Redesigning a nanobody against a Flavobacteriales sulfurtransferase

The surface this nanobody covers on the Flavobacteriales sulfurtransferase is mostly helical, with some adjoining loops, and it mixes hydrophobic side chains with polar and charged ones.

Target sequence: MKATIIDVRTVEEFKQSSVQGSLNIPVQEIVQHAEEIKNMEGPIIFCCKSGHRSGLATDYFKGLGVDCSNGGSWLDLM

Starting nanobody: QVQLVESGGGLVQAGGTLKLSCAASGSTSSILAMAWYRQAPGKQRELVASIFYPGGAAYADSVKGRFTISKDNAENTLYLRMNSLKPEDTAVYYCKAYVDRGTDLDDYWGQGTQVTVSS

In silico complex, binder last:
């Protein structure tokens, strides 16, 4: 089962360079996407620059029952 | 800078209730989310509940239905109401704030409050 990568960096950061095929949902906006994310199939990997923003997202969505993990830096997923 | 001070911990018998408070002060307008974590002796610190501002709350499976996270924007205070307490809830409970710096986050932690649930 292929994981969905969600990059929680800003739109500007994502546009400069990002993992091919990943989705961008900035951490500041991610709660508005909670239902969409809960309905995704397969595991979700959150990433960002340092792992900090993606850590918050991971903890939150684990609390909503989503199968997800903190992938840390987007550079480590390339 | 944000300072966090927890209170409300103590000793309670199993089945009991406690309400924890976390008072936030300083530059609180940039807080994106707040959370309660706990750490039992010999274990890693674990998430208990979190709340985005604005947004909904999320809970660890072990506390769902028993604990309620909430916040009071006027008092800049985070709460955790803990019902039906069990001995396995015994831990130091920490308040955490995630402060938005525009691109990345800063974390701020309180010093913790002890909750002890006797059987």
């Amino acid at each position: 089962m292929k994981a969905t990568i969600i990059d929680v960096r800003t739109v500007e950061e994502f546009k400069q360079s990002s993992v091919q095929g990943s989705l961008n949902i900035p951490v500041q906006e991610i709660v508005q996407h909670a239902e969409e994310i809960k309905n995704m199939e397969g595991p979700i990997i959150f990433c960002c620059k340092s792992g900090h923003r993606s850590g918050l997202a991971t903890d939150y969505f684990k609390g909503l029952g989503v199968d997800c993990s903190n992938g840390g830096s987007w550079l480590d997923l390339m | 800078q944000v300072q966090l001070v927890e209170s409300g911990g103590g000793l309670v018998q199993a089945g009991g209730t406690l309400k924890l408070s976390c008072a936030a002060s300083g530059s609180t307008s940039s807080i994106l989310a707040m959370a309660w974590y706990r750490q039992a002796p010999g274990k890693q610190r674990e998430l208990v509940a979190s709340i985005f501002y604005p947004g909904g709350a999320a809970y660890a499976d072990s506390v769902k239905g028993r604990f309620t996270i909430s916040k009071d924007n006027a008092e800049n205070t985070l709460y955790l109401r803990m019902n039906s307490l069990k001995p396995e809830d015994t831990a130091v409970y920490y308040c955490k704030a995630y402060v938005d710096r525009g691109t990345d986050l800063d974390d701020y932690w309180g010093q913790g409050t002890q909750v002890t649930v006797s059987s």

All structures and outcomes here are computed predictions, with no experiment behind them. Numbering runs sequentially along each chain, without an antibody scheme, and residues belong to the nanobody unless marked as the target's. Each round is compared with the parent sequence, meaning the best design so far.

Round 1 tries G56K in CDR2, where the glycine backbone hydrogen-bonds to target Y60. The ranking is essentially unchanged, and the parent stays. Lysine keeps that bond, which needs no particular side chain, but sits near the like charge of target K38 and apparently adds nothing useful.

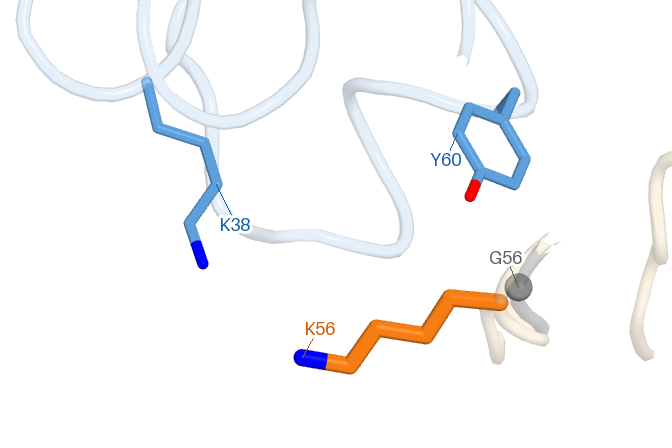
G56K beside target K38 and Y60, with the old side chain gray, the new one orange and target residues blue. Only one of the repeated predictions is pictured each time, with dashes for its possible hydrogen bonds; the text goes by what most predictions agree on, which may be fewer bonds.

Round 2 makes D104E in CDR3, replacing an aspartate that hydrogen-bonds to target S50 and forms a salt bridge with target R53. The modelled interface improves, and this becomes the parent sequence. The longer glutamate only grazes target R53, but T103 now packs against target E13 and L105 against target H52. The benefit may therefore come from how the surrounding loop settles.

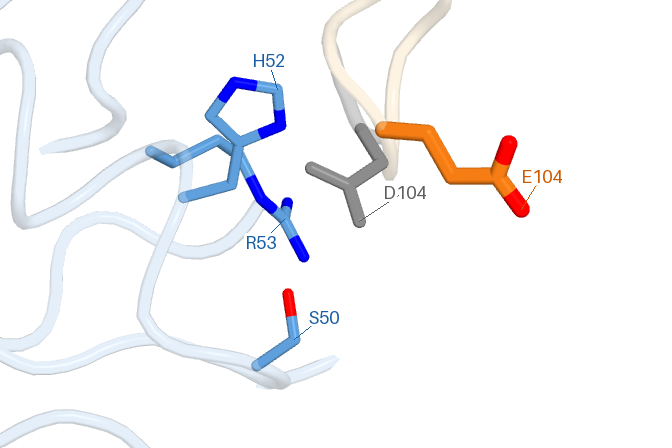
D104E with target S50, H52 and R53.

Round 3 tests L105K. This CDR3 leucine lies against target H52, R53 and L56, and its backbone hydrogen-bonds to that histidine. The predicted loss is large, and the nanobody can no longer be placed reliably. A positive charge probably suits neither the target's hydrophobic leucine nor its arginine.

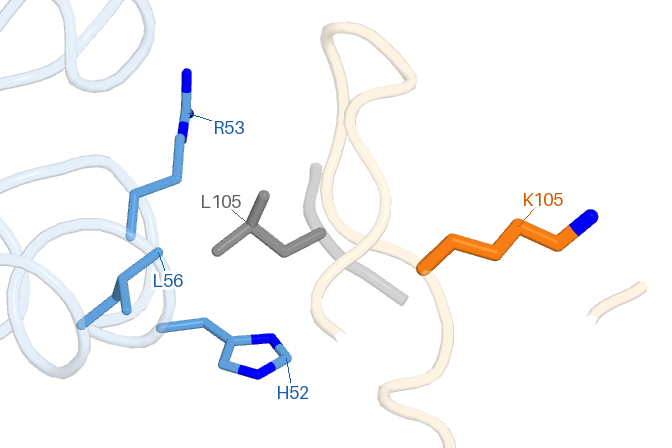
L105K overlaid on the parent's pose, with target H52, R53 and L56.

Round 4 combines S50D/A58V/Y98I. In CDR2, S50 skims target Y60 and A58 rests on target Y60, G63 and L64, while Y98 in CDR3 meets target L56. The variant ranks far lower. V58 and I98 keep the same partners, but L32, A33 and framework L47 lose their packing on target V27, L56 and D59, respectively. D50 also brings an acid near target D59. Repulsion or altered packing could be responsible, and no single substitution can be blamed.

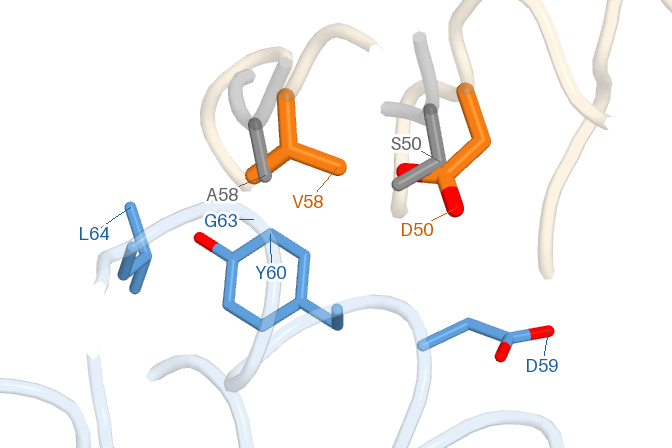
A58V and S50D with target D59, Y60, G63 and L64.

Round 5 makes F52M in CDR2, where the ring spans target V27, I30, V31, L56 and Y60. The modelled interface deteriorates. Methionine retains only target I30, V31 and Y60. Although E104 gains a salt bridge to target R53, CDR3 loses contacts with target Q28, E13 and H52. A flexible chain likely fills this hydrophobic patch less well than the ring.

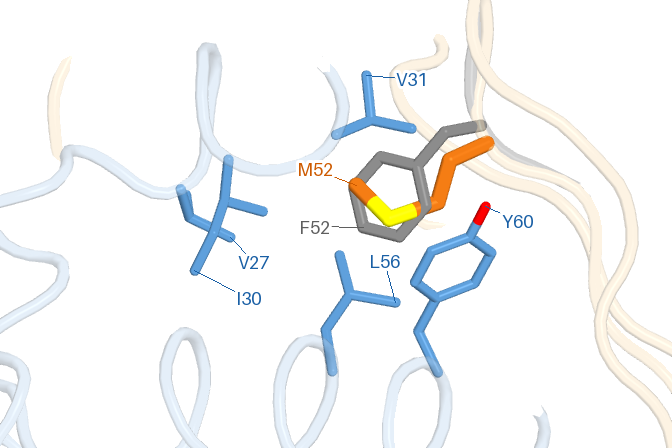
F52M with target V27, I30, V31, L56 and Y60.

Round 6 tries F52I/T103D, changing the same ring and a CDR3 threonine that packs against target E13 and bonds through its backbone to target R53. The result is a predicted loss. Isoleucine reaches target V31, L56 and Y60, while D103 keeps the backbone bond but puts its charge near target E13. Reduced packing, repulsion or both may be the cause.

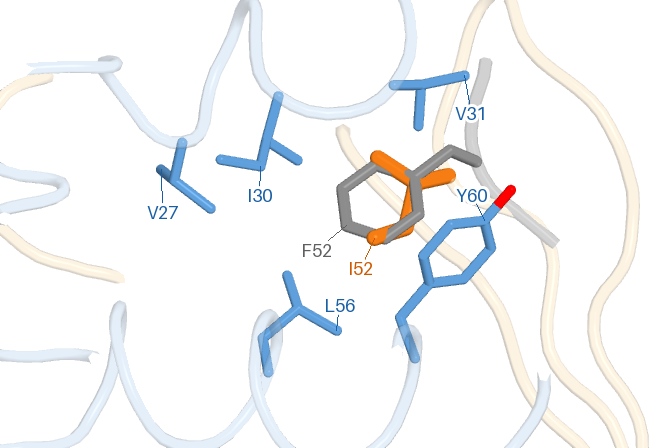
F52I with target V27, I30, V31, L56 and Y60.

Round 7 introduces S50D/G56L/A58L. In the parent, S50 and G56 lightly touch target Y60, G56 also brushes target V31, and A58 sits against target Y60, G63 and L64. This design ranks far lower, with no dependable pose. The leucines may crowd a closely fitting surface, though S50D, shared with round 4, is also suspect.

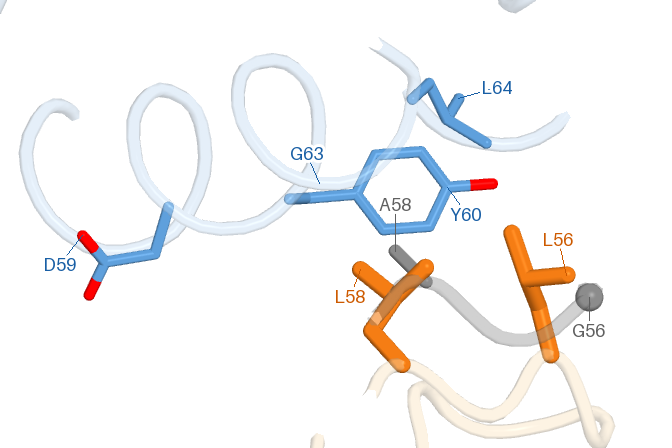
A58L and G56L with target D59, Y60, G63 and L64.

Round 8 pairs L32P/L105T. L32 in CDR1 contacts target V27 and Q28, and L105 covers target H52, R53 and L56. The modelled interface deteriorates sharply, leaving the binding geometry uncertain. Proline could distort CDR1, and threonine offers less hydrophobic surface, but their effects cannot be separated.

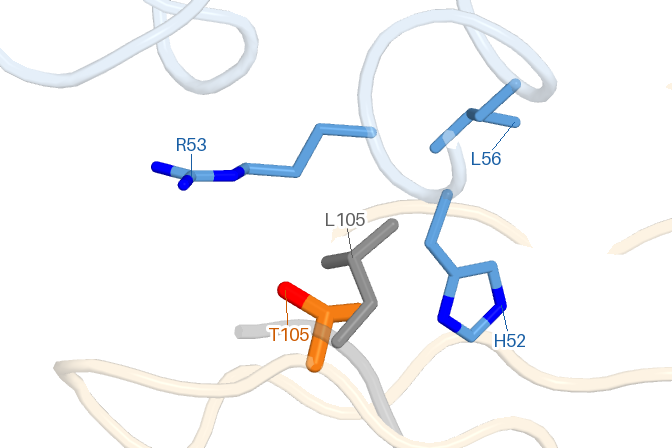
L105T overlaid on the parent's pose, with target H52, R53 and L56.

Round 9 changes that same leucine on target H52, R53 and L56 through L105F alone. A large predicted loss follows. Phenylalanine packs only against target R53, and the backbone bond to target H52 disappears. D100 and G102 also lose contacts with target Q28, as does T103 with target E13. Hydrophobicity alone seems insufficient here, perhaps because the ring displaces the loop.

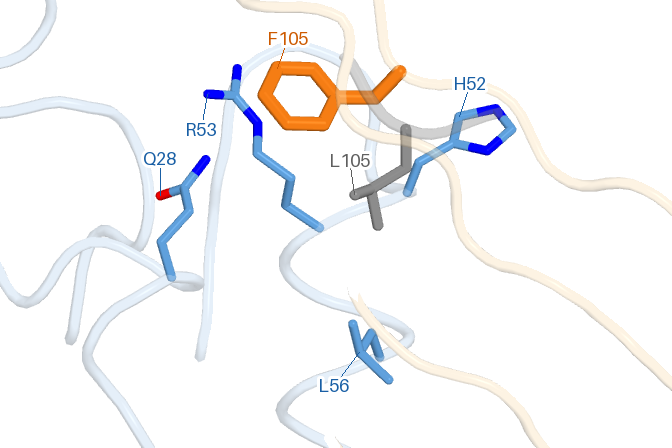
L105F with target Q28, H52, R53 and L56.

Round 10 makes A33L/G56E/Y98R. Both A33 in CDR1 and Y98 lean on target L56, while G56 grazes target V31 and Y60. The variant ranks far lower and yields no trustworthy complex. Extra bulk and charge around target L56 are plausible causes, though G56E may contribute.

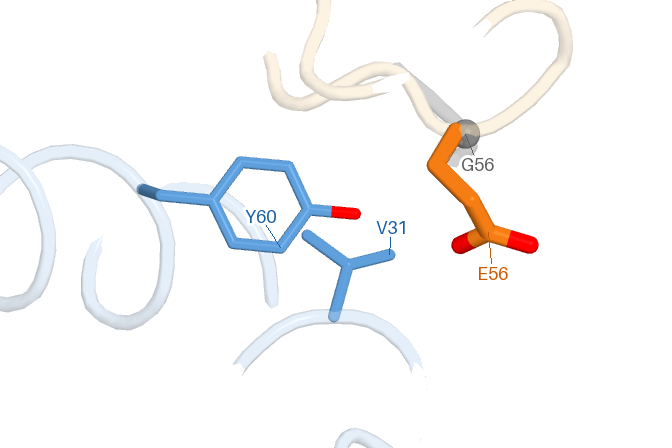
G56E overlaid on the parent's pose, with target V31 and Y60.

Round 11 tests S50R/Y98L/E104D. S50 and E104 make only glancing contact with target Y60 and R53, respectively, and Y98 packs against target L56. The predicted loss is severe, and the model cannot settle on a pose. Aspartate at 104 was compatible with the starting interface, so suspicion falls more on the long arginine or the missing aromatic ring.

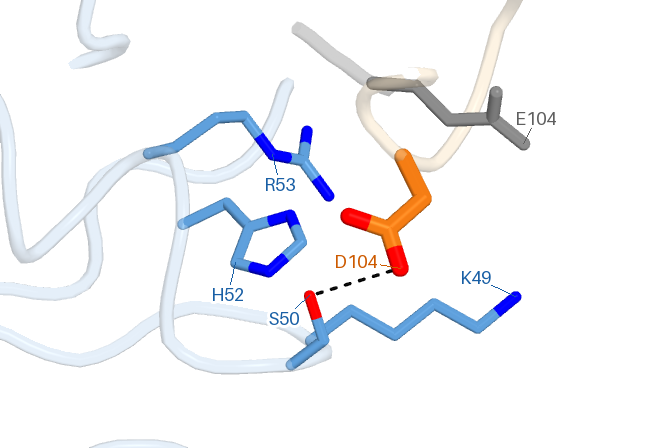
E104D with target K49, S50, H52 and R53.

Round 12 applies L32E/L105E to the leucine on target V27 and Q28 and the leucine on target H52, R53 and L56. The design ranks far lower, with no reliable placement. Burying carboxylates against nonpolar surface probably costs more than any attraction to target R53 repays.

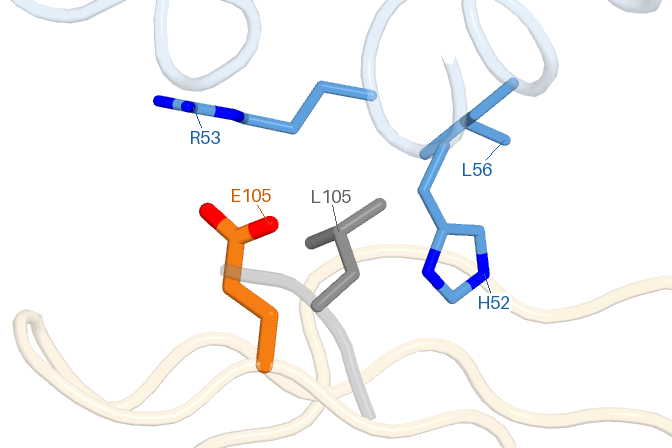
L105E overlaid on the parent's pose, with target H52, R53 and L56.

Round 13 tries A33V/Y53F. A33 touches target L56, whereas Y53 in CDR2 has no consistent target contact. This gives a predicted gain, and both substitutions enter the parent sequence. V33 still meets target L56 and F53 still lacks a steady partner, while F52 loses its packing on target L56 and D107 on target H52. These contacts do not explain the gain.

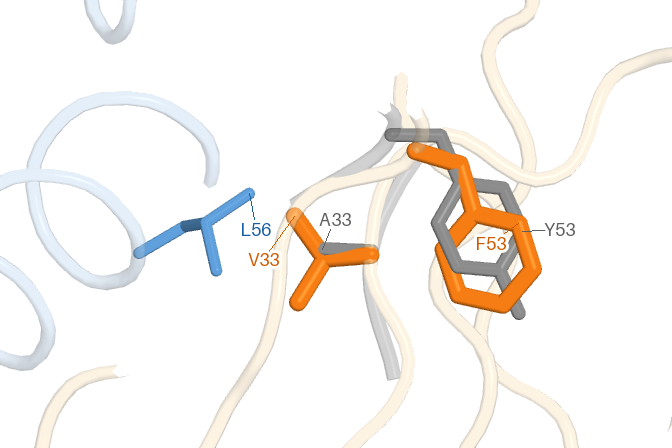
A33V and Y53F with target L56.

Round 14 makes V33A/F52I/Y98W. V33 and Y98 both rest on target L56, and F52 now covers target I30, V31 and Y60. The variant ranks higher and becomes the parent sequence. A33 and W98 contact target L56, and I52 meets target V31, L56 and Y60. Y59 gains a backbone-to-backbone hydrogen bond with target G63, E104 a salt bridge with target R53, and D107 packing on target H52. In exchange, K64 and G102 lose their bonds to target G63 and Q28, and T103 leaves target E13.

Because F52I was part of a predicted loss in round 6, its neighbours may matter. A larger ring at 98 could complement smaller side chains at 33 and 52, although nothing isolates that effect.

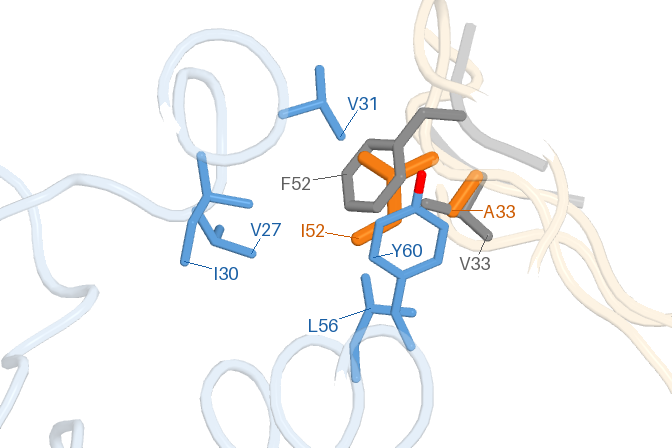
F52I and V33A with target V27, I30, V31, L56 and Y60.

Round 15 tests I52K, at the residue facing target V31, L56 and Y60. The modelled interface deteriorates badly, and no convincing pose remains. The likely problem is a charged amine forced into a hydrophobic patch.

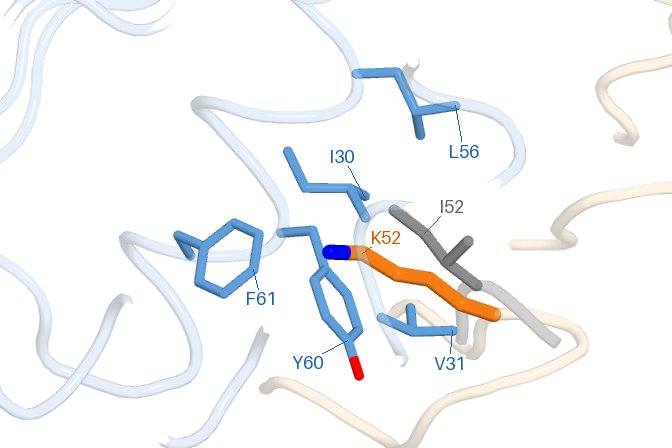
I52K overlaid on the parent's pose, with target I30, V31, L56, Y60 and F61.

Round 16 makes P54F in CDR2, where proline just reaches target V31. It ranks far lower. Phenylalanine makes the same marginal contact, while L32 comes away from target V27 and Q28, and I52 from target L56. New contacts from Y37, G102 and T103 to target D59, Q28 and E13 do not compensate. Proline may matter by holding the loop in shape.

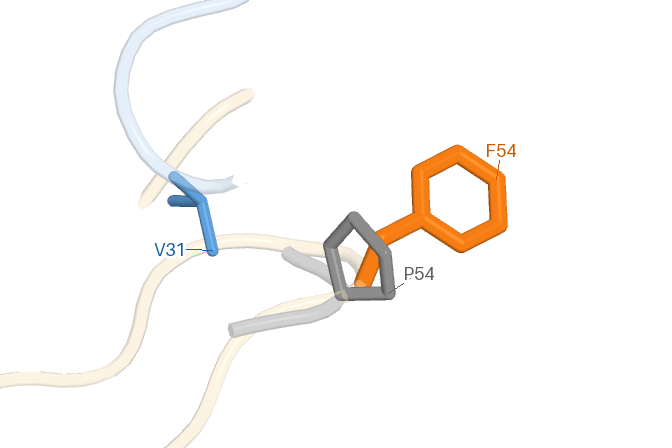
P54F with target V31.

Round 17 pairs T103S/L105I. T103 packs against target T10 and makes backbone bonds to target Q28 and R53, while L105 touches target R53 and bonds to target H52. There is a predicted loss. The backbone bonds survive, I105 adds packing on target H52 and L56, and Y37 bonds to target D59, but serine loses target T10. The missing methyl group or isoleucine's different branching may outweigh the added contacts.

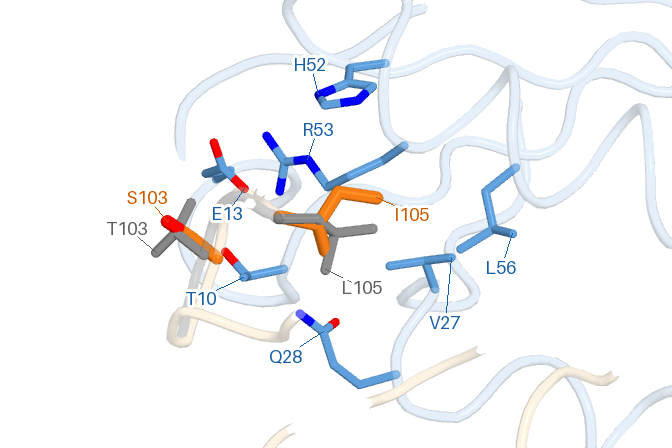
L105I and T103S with target T10, E13, V27, Q28, H52, R53 and L56.

Round 18 introduces L32P/G102P. L32 lies against target V27 and Q28, and G102 in CDR3 skims target T10 and Q28. The predicted loss is large, and the pose becomes unreliable. Either proline could restrict its loop to an unsuitable shape.

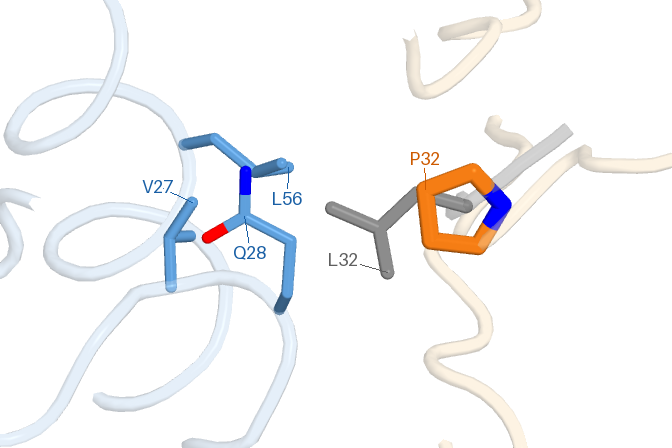
L32P overlaid on the parent's pose, with target V27, Q28 and L56.

The best design overall comes from round 14 and carries F52I/Y53F/Y98W/D104E relative to the start. It ranks far higher than the starting nanobody, and its interface is predicted with confidence.

Final sequence: QVQLVESGGGLVQAGGTLKLSCAASGSTSSILAMAWYRQAPGKQRELVASIIFPGGAAYADSVKGRFTISKDNAENTLYLRMNSLKPEDTAVYYCKAWVDRGTELDDYWGQGTQVTVSS

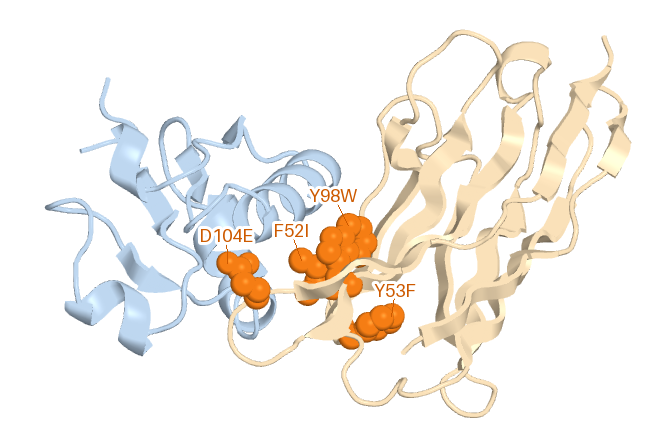
The final complex, with the target pale blue, the nanobody pale orange and side chains that differ from the start as orange spheres.

For this target, the predictions favor hydrophobic cover over its V27, V31, L56 and Y60. The best combination has leucine at 32, alanine at 33, isoleucine at 52 and tryptophan at 98, and every improved design keeps an aromatic ring at 98. Small A58 fits against target Y60, G63 and L64, alongside backbone bonds from G56 and Y59, while P54 appears to support CDR2. On the polar side, the predictions favor threonine at 103, glutamate at 104 and especially leucine at 105, which engage target Q28, H52 and R53 together with D100 and D107.

They disfavor lysine at 52 or 105, methionine at 52, and phenylalanine at 54 or 105. Charges at 32, 50 or 103, prolines at 32 or 102, larger residues at 58 and nonaromatic residues at 98 also look risky, though these appear only in combination with other substitutions.